Designing a minibinder against a PqqD family protein

The surface this binder covers is a stretch of beta strands and adjoining loops on the target, a PqqD family protein from Pseudomonadota. The sequence shown may be a single domain of that protein.

Target sequence: MEQLFRRSGDIFAAPLDESVLLLNAETGRYHGLNGVAARIWEMLEQPVGEAELVSGLVAEFDVTPEECRREVSAFLTHLRDRGLLSAE

Starting binder, 92 residues: SEEERLRKILLLIVYLISALLRAAYRKGEVEKLDIDDVFARLREALAELLSEEERELLDVYFEQLREYFEGVVEFFKELQKEKEKEEKEEER

Structure prediction before any mutation:
């Protein structure tokens, strides 16, 4: 059974070129995302599993699957710690 | 294009601060807002996304936007006080 990740409901996003600035309305904190981080956030528009995130990023960014899985897992943890992902 | 990007940045600032104020009002937390801290945190987050030149341009408008939103925050604080006053009267 694959865990799905989804955006928190109280996040406001304002895109700036290939980057995005997020406001977590629960914490009052801003978070700037660029590069791959911004792309991961974009993919989270719908609930998505870690495996699907890794697959999409490997296809798009020419990285090894093992490195990508580690980076995605770490980044999802950072998003959760900042209240940017909802509980699933 | 530099002018268009600056306009996007200014609109982004207005949008995000307005969203923060509305969320704080809905939660009864407007009195906890420190507009200087709000702008400082927003500037810090934008600095990671902007060039040095863009940061300098943002600073040109920073004080004007801060003064504007300081007034808006005070307005929301008054609304919050009236809402809380009405709630207390209903409990009597």
């Amino acid at each position: 059974m694959e865990q799905l990740f989804r955006r928190s409901g109280d996040i406001f996003a304002a895109p700036l070129d290939e980057s995005v600035l997020l406001l977590n309305a629960e914490t009052g904190r801003y978070h700037g995302l660029n590069g791959v981080a911004a792309r991961i956030w974009e993919m989270l528009e719908q609930p998505v599993g870690e495996a699907e995130l890794v697959s999409g990023l490997v296809a798009e960014f020419d990285v090894t699957p093992e490195e990508c899985r580690r980076e995605v897992s770490a980044f999802l943890t950072h998003l959760r710690d900042r209240g940017l992902l909802s509980a699933e | 294009s530099e002018e268009e990007r600056l306009r996007k940045i200014l609109l982004l600032i207005v949008y995000l601060i307005s969203a923060l104020l509305r969320a704080a009002y809905r939660k009864g937390e407007v009195e906890k807002l420190d507009i200087d801290d709000v702008f400082a945190r927003l500037r810090e987050a934008l600095a990671e996304l902007l060039s040095e030149e863009e940061r300098e341009l943002l600073d040109v408008y920073f004080e004007q936007l801060r003064e504007y939103f300081e007034g808006v925050v005070e307005f929301f604080k008054e609304l919050q006080k009236e809402k809380e006053k009405e709630e207390k009267e209903e409990e009597r």

All structures and binding outcomes here are predictions, with no experimental measurements behind them. Each round makes one or more replacements in the reference, meaning the best design so far. The first reference is the starting binder, which has no reliably predicted position on the target.

Q: Round 1. Would you expect L16M with A45V to stabilise or destabilise a binder–target complex?

A: The complex is predicted to be greatly stabilised, and this variant becomes the reference. The binder now settles in a definite position. Its M16, on helix 1, lies against target A14, L21, L22, L23 and Y30, with a backbone hydrogen bond to Y30. Its V45, on helix 2, meets target L21, Y30 and H31. Both are nonpolar side chains on a largely nonpolar patch, but this round cannot divide the credit.

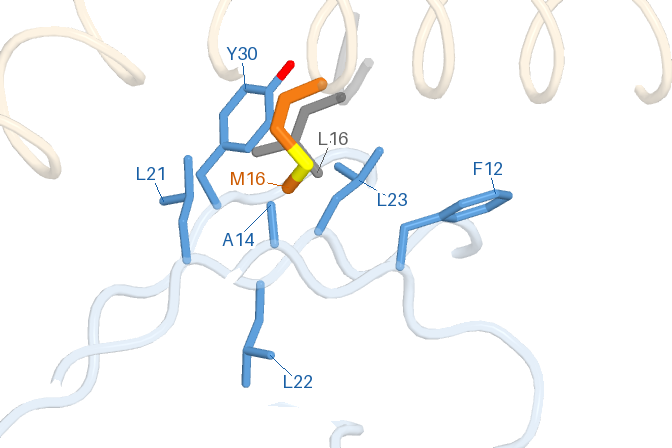
L16M beside target A14, L21, L23 and Y30, with the old side chain gray, the new one orange and target residues blue. Only one of the repeated predictions is pictured each time, with dashes for its possible hydrogen bonds; some don't hold up in repeat predictions, and the text doesn't count them.

Q: Round 2. What would you expect if M16L were applied to the binder?

A: Expect weaker binding, so M16 stays. Leucine keeps target A14, L21 and Y30 but loses L22 and L23. On helix 2, binder L42 leaves target L21 while binder L46 and L49 pick it up. Methionine's longer, flexible chain probably spreads across the strands better. This variant is also the starting binder plus A45V, so that replacement alone suffices for a modelled complex.

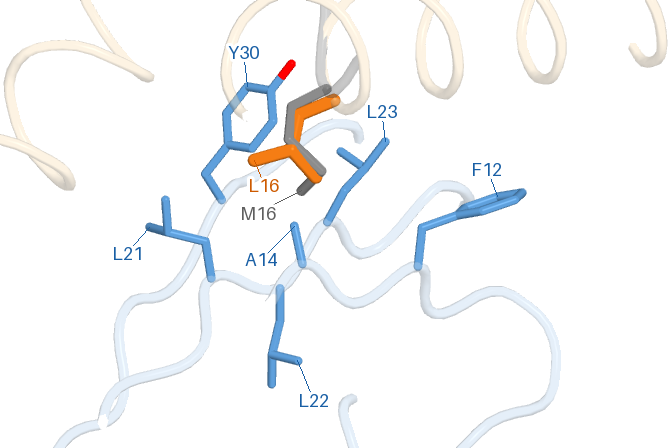
M16L beside target A14, L21, L22, L23 and Y30.

Q: Round 3. Would R41I with E48S disrupt binding to the target?

A: Yes, predicted binding is severely disrupted, and both replacements are dropped. In the reference, binder R41 on helix 2 sits near the similarly charged target R29, and binder E48 only grazes target N34. Removing a repulsion might seem useful, yet the variant cannot be placed reliably. The old contacts do not explain this.

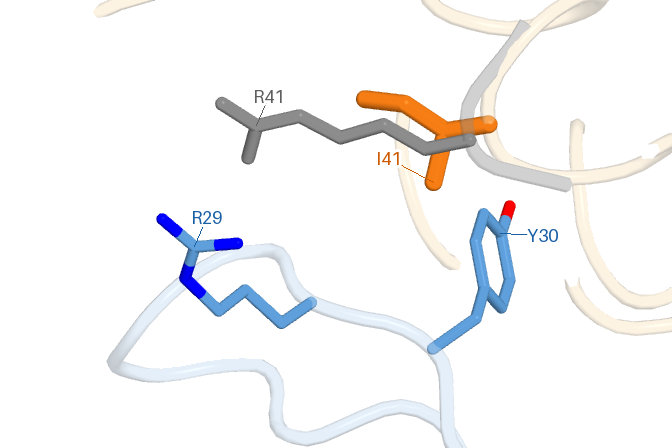
R41I beside target R29 and Y30.

Q: Round 4. Rank Y15E with L42V against the reference: which binds more strongly?

A: The reference, by a wide predicted margin. Binder Y15 on helix 1 rests on target A14, and binder L42 on helix 2 covers target L21 and Y30. The variant has no dependable docking position. A charge beside a nonpolar surface, a shortened hydrophobic side chain, or both could be responsible.

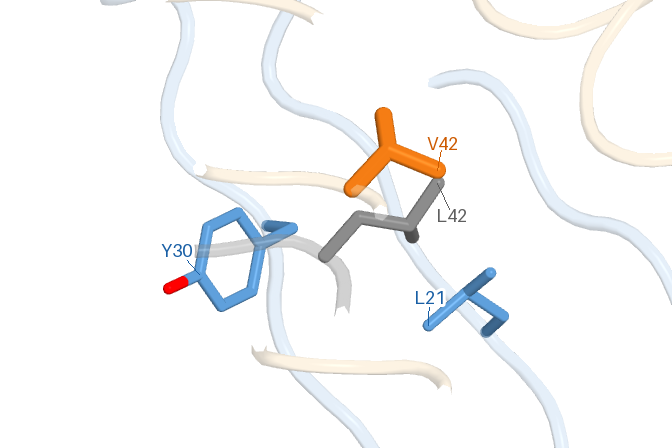
L42V beside target L21 and Y30.

Q: Round 5. Rate E48D: helps, hurts, or neutral?

A: Neutral in the prediction, and the reference is unchanged. Either acid at this helix 2 position only brushes target N34, so shortening the side chain probably has little to disturb.

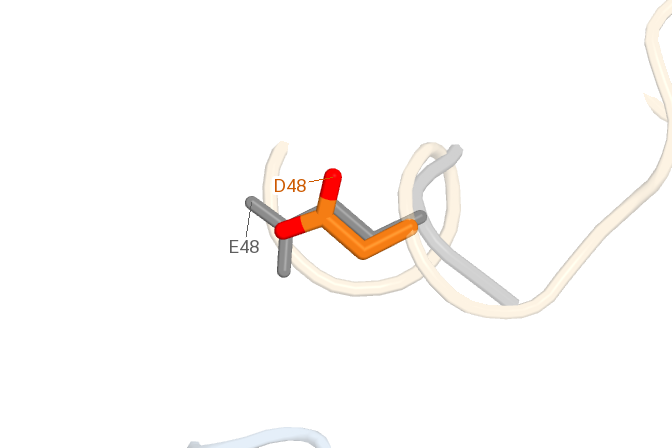
E48D, with no target residue close enough to be drawn.

Q: Round 6. Would you expect L42S to destabilise the complex?

A: Yes, the modelled complex is greatly destabilised, and L42 stays. With small, polar serine replacing the leucine that covers target L21 and Y30, the binder has no settled position. This suggests a need for nonpolar bulk here, which also fits the round containing L42V.

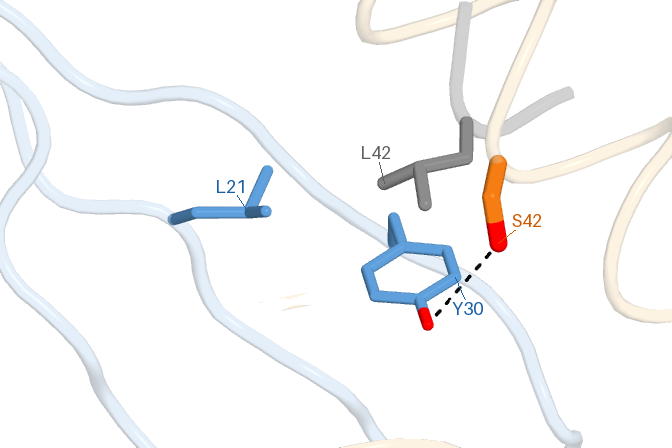
L42S beside target L21 and Y30.

Q: Round 7. What would you expect if R41K were tried against the target?

A: Expect much weaker binding, so R41 stays. Lysine keeps the positive charge that sits near target R29, yet no reliable complex emerges. Charge alone is apparently insufficient. Arginine's reach or its flat, hydrogen-bonding tip may matter, though the reference's contacts do not show how.

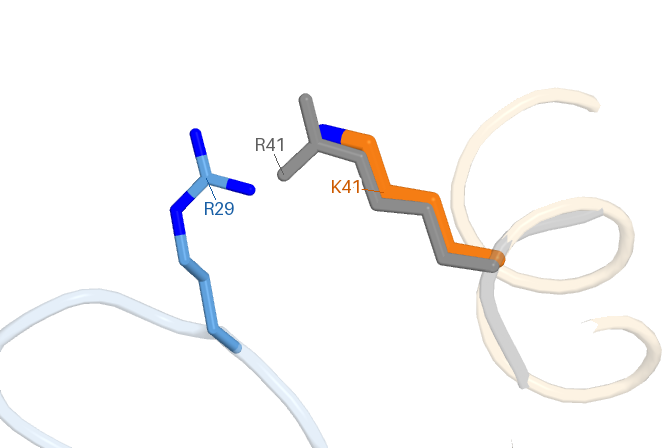
R41K beside target R29.

Q: Round 8. Would L21I in the binder disrupt binding?

A: No, predicted binding looks undisturbed, and the reference stands. Neither leucine nor isoleucine at this helix 1 position makes lasting contact with the target, which probably explains the tolerance.

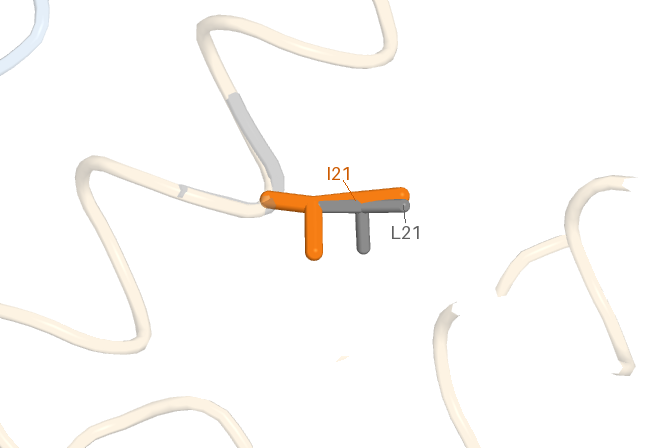
Binder L21I, with no target residue close enough to be drawn.

Q: Round 9. Rank R5L against the reference: which binds more strongly?

A: The reference is predicted to bind far more strongly. Binder R5, early in helix 1, forms a salt bridge with D17 in a target loop. Leucine cannot pair with that acid, and the variant finds no clear placement. The bridge may help anchor this end of the helix.

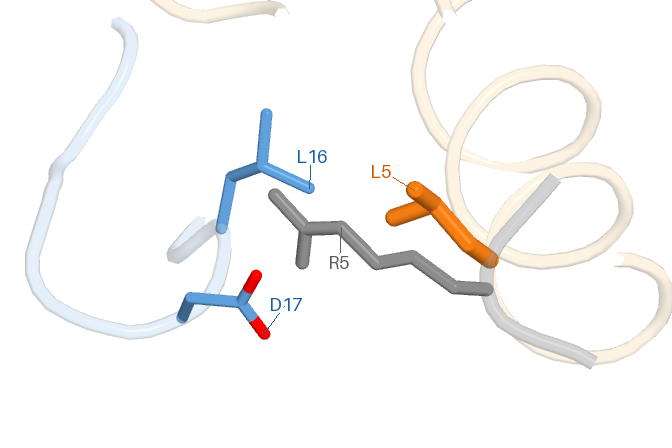
R5L beside target L16 and D17.

Q: Round 10. Rate K27R with R41L: helps, hurts, or neutral?

A: The pair hurts predicted binding and is dropped. Binder K27 on helix 1 hydrogen-bonds to the backbone of target A25 and E26, whereas arginine merely leans on E26. Binder L41 removes the like-charge pairing with target R29 but hardly reaches it. The lost hydrogen bonds are a plausible cost, though neither replacement is isolated.

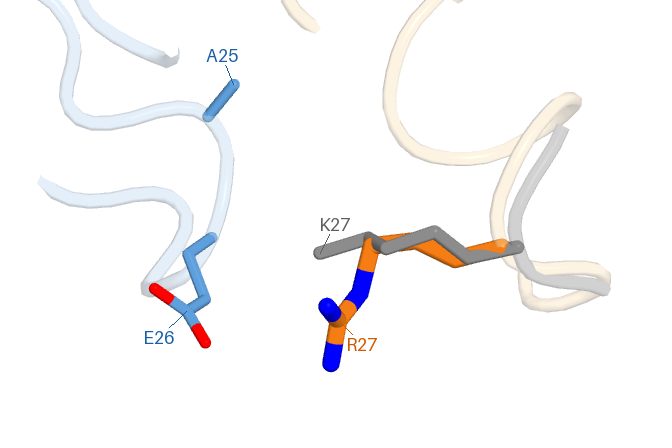
K27R beside target A25 and E26.

Q: Round 11. Would you expect I17V to destabilise the complex?

A: No, computed stability stays about the same, and the reference keeps I17. Both side chains at this helix 1 position just skim target Y30, so trimming a carbon seems to cost little.

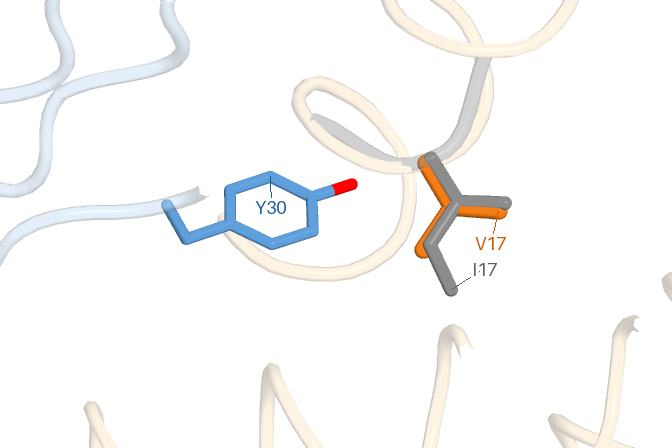
I17V beside target Y30.

Q: Round 12. What would you expect if I17M were applied to the binder?

A: Expect weaker binding, so I17 stays. Methionine makes the same glancing contact with target Y30 as isoleucine and valine, leaving the decline unexplained by the contacts.

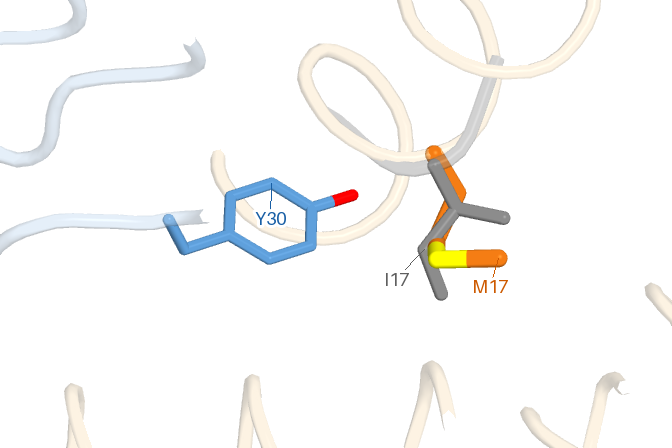
I17M beside target Y30.

Q: Round 13. Would M16A disrupt binding to the target?

A: Yes, severely in the prediction, and M16 stays. Alanine's methyl group cannot span the surface methionine covers, including target A14, L21, L23 and Y30, and the binder loses its defined position. The order of methionine, then leucine, then alanine suggests that reach matters here.

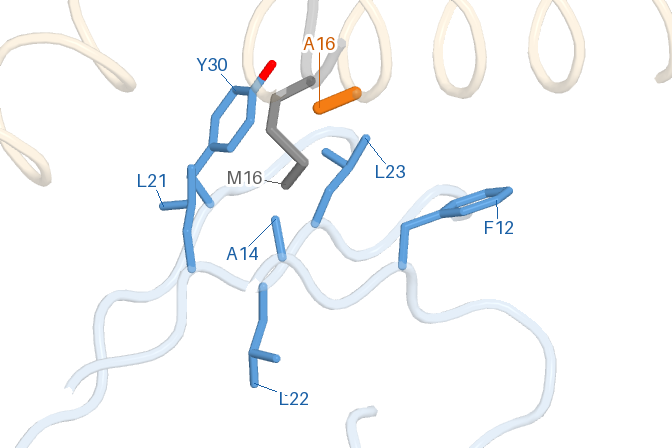
M16A beside target A14, L21, L22, L23 and Y30.

Q: Round 14. Rank L12H with K27M against the reference: which binds more strongly?

A: The reference has far stronger predicted binding, and the variant has no trustworthy placement. On helix 1, binder L12 lies on target A14 and L21, a nonpolar spot that may suit histidine poorly. Methionine, meanwhile, cannot make binder K27's side-chain hydrogen bonds to the backbone of target A25 and E26. Either change could account for the loss.

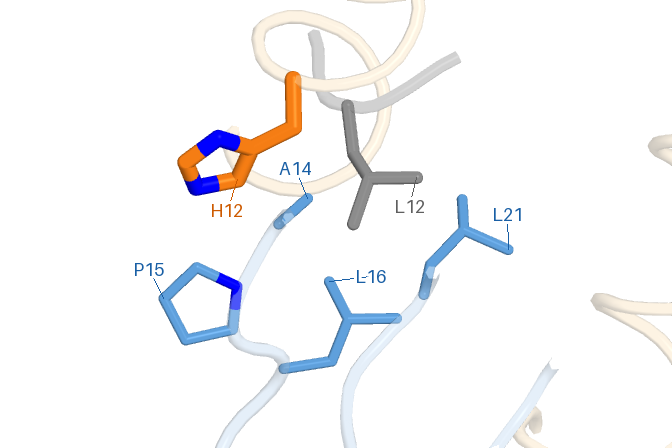
L12H beside target A14, P15, L16 and L21.

Q: Round 15. Rate L20V: helps, hurts, or neutral?

A: It hurts predicted binding greatly and is dropped. Binder L20 on helix 1 sits against target L23 and G28, and with valine there is no convincing complex. Valine is shorter and branches next to the backbone, so it may fall short of that surface or suit the helix less well.

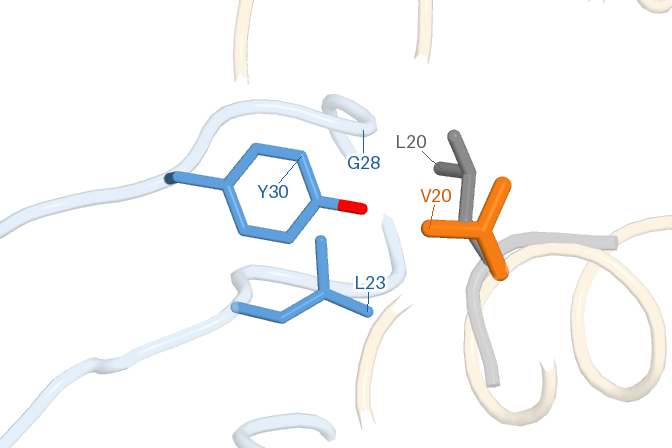
L20V beside target L23, G28 and Y30.

Q: Round 16. Would you expect L20H to destabilise the complex?

A: No, the modelled complex is greatly stabilised, and this variant becomes the reference. Histidine keeps leucine's contacts with target L23 and G28, and also presses against target Y30 and hydrogen-bonds to it. Binder R41 gains packing against target Y30, and binder L49 against target S19, while binder M16 loses its backbone hydrogen bond. A ring that can both pack and hydrogen-bond probably makes a good neighbour for the tyrosine.

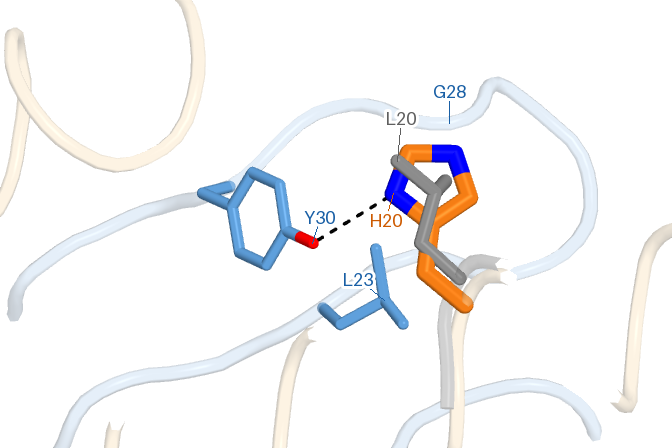
L20H beside target L23, G28 and Y30.

Q: Round 17. What would you expect if R41D and E48D were applied together?

A: Expect weaker binding, so neither is kept. Binder D41 forms a salt bridge with target R29 and still rests on target Y30, but trades arginine's hydrogen bond to the target G28 backbone for one to the Y30 backbone. Binder D48 grazes target N34, where E48 has no lasting contact. Binder M16 gains target F12, and binder K27 gains salt bridges with target D10 and E26 while losing its bond to the E26 backbone. Since E48D alone is neutral in an earlier reference, R41D is the likelier cause, though these seemingly attractive contacts do not explain the decline.

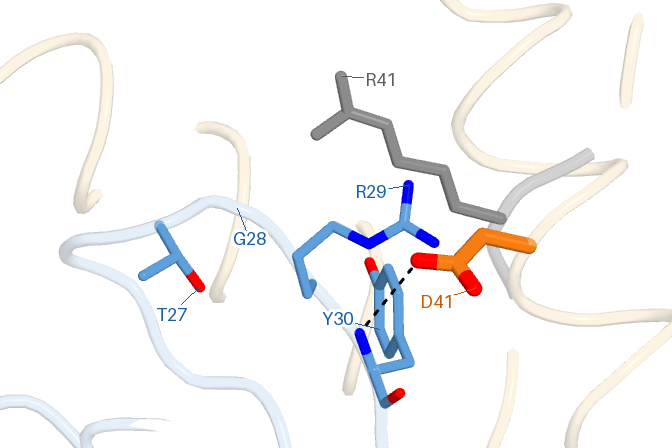
R41D beside target T27, G28, R29 and Y30.

Q: Round 18. Would A23M disrupt binding to the target?

A: Yes, predicted binding weakens, and A23 stays. On helix 1, alanine scarcely reaches target A25, whereas methionine lies against target F12 and A25. Binder K8 also gains a salt bridge with target D17. The added contacts do not account for the result, though the extra bulk may seat the helix less comfortably.

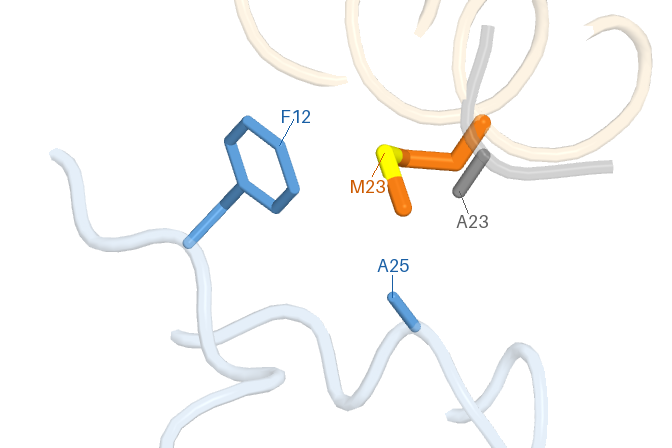
A23M beside target F12 and A25.

Q: Round 19. Rank V45A against the reference: which binds more strongly?

A: The variant is predicted to be stronger and becomes the reference. Alanine on helix 2 keeps target Y30 and H31 but gives up target L21. Binder R5 and I9 now rest on target L16, and binder K8 pairs with target D17. With M16 and H20 present, the smaller residue may let the helices settle better, even though valine helps the starting binder find a position.

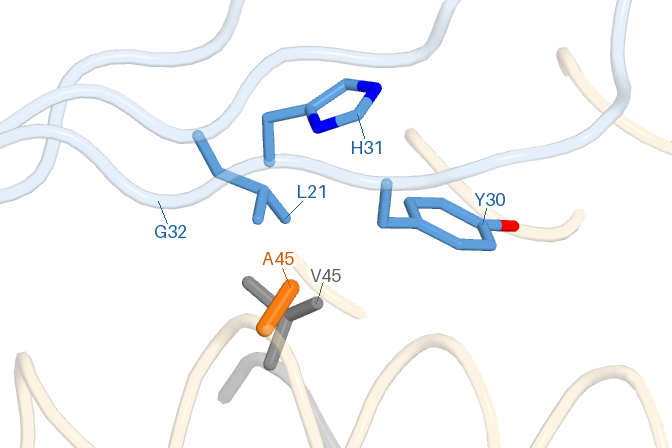
V45A beside target L21, Y30, H31 and G32.

This last reference is the best design overall, with a confidently modelled interface and far better predicted binding than the start. Because position 45 returns to alanine, it differs from the start only by L16M and L20H.

Final binder: SEEERLRKILLLIVYMISAHLRAAYRKGEVEKLDIDDVFARLREALAELLSEEERELLDVYFEQLREYFEGVVEFFKELQKEKEKEEKEEER

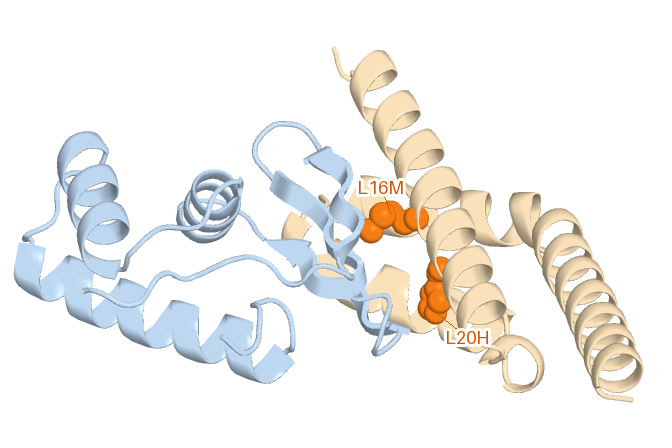
The final complex, with the target pale blue, the binder pale orange and the side chains changed by L16M and L20H as orange spheres.

The predictions favor a binder that lays nonpolar side chains over target A14, L21, L23 and Y30. Binder position 16 does best with long, flexible methionine, and position 42 with leucine's bulk. At position 20, histidine combines packing with a hydrogen bond to target Y30. Binder L12 and Y15 extend the covered patch, although each is replaced only alongside another residue.

Around that core, the predictions favor binder R5 opposite target D17, R41 near target G28 and Y30 despite the neighbouring positive charge, and, less certainly, binder K27 at the backbone of target A25 and E26. With binder M16 and H20 in place, alanine is preferred at positions 23 and 45. The changes to avoid are shortening binder residues 16, 20 or 42, giving up arginine at 5 or 41, and putting methionine at 17 or 23.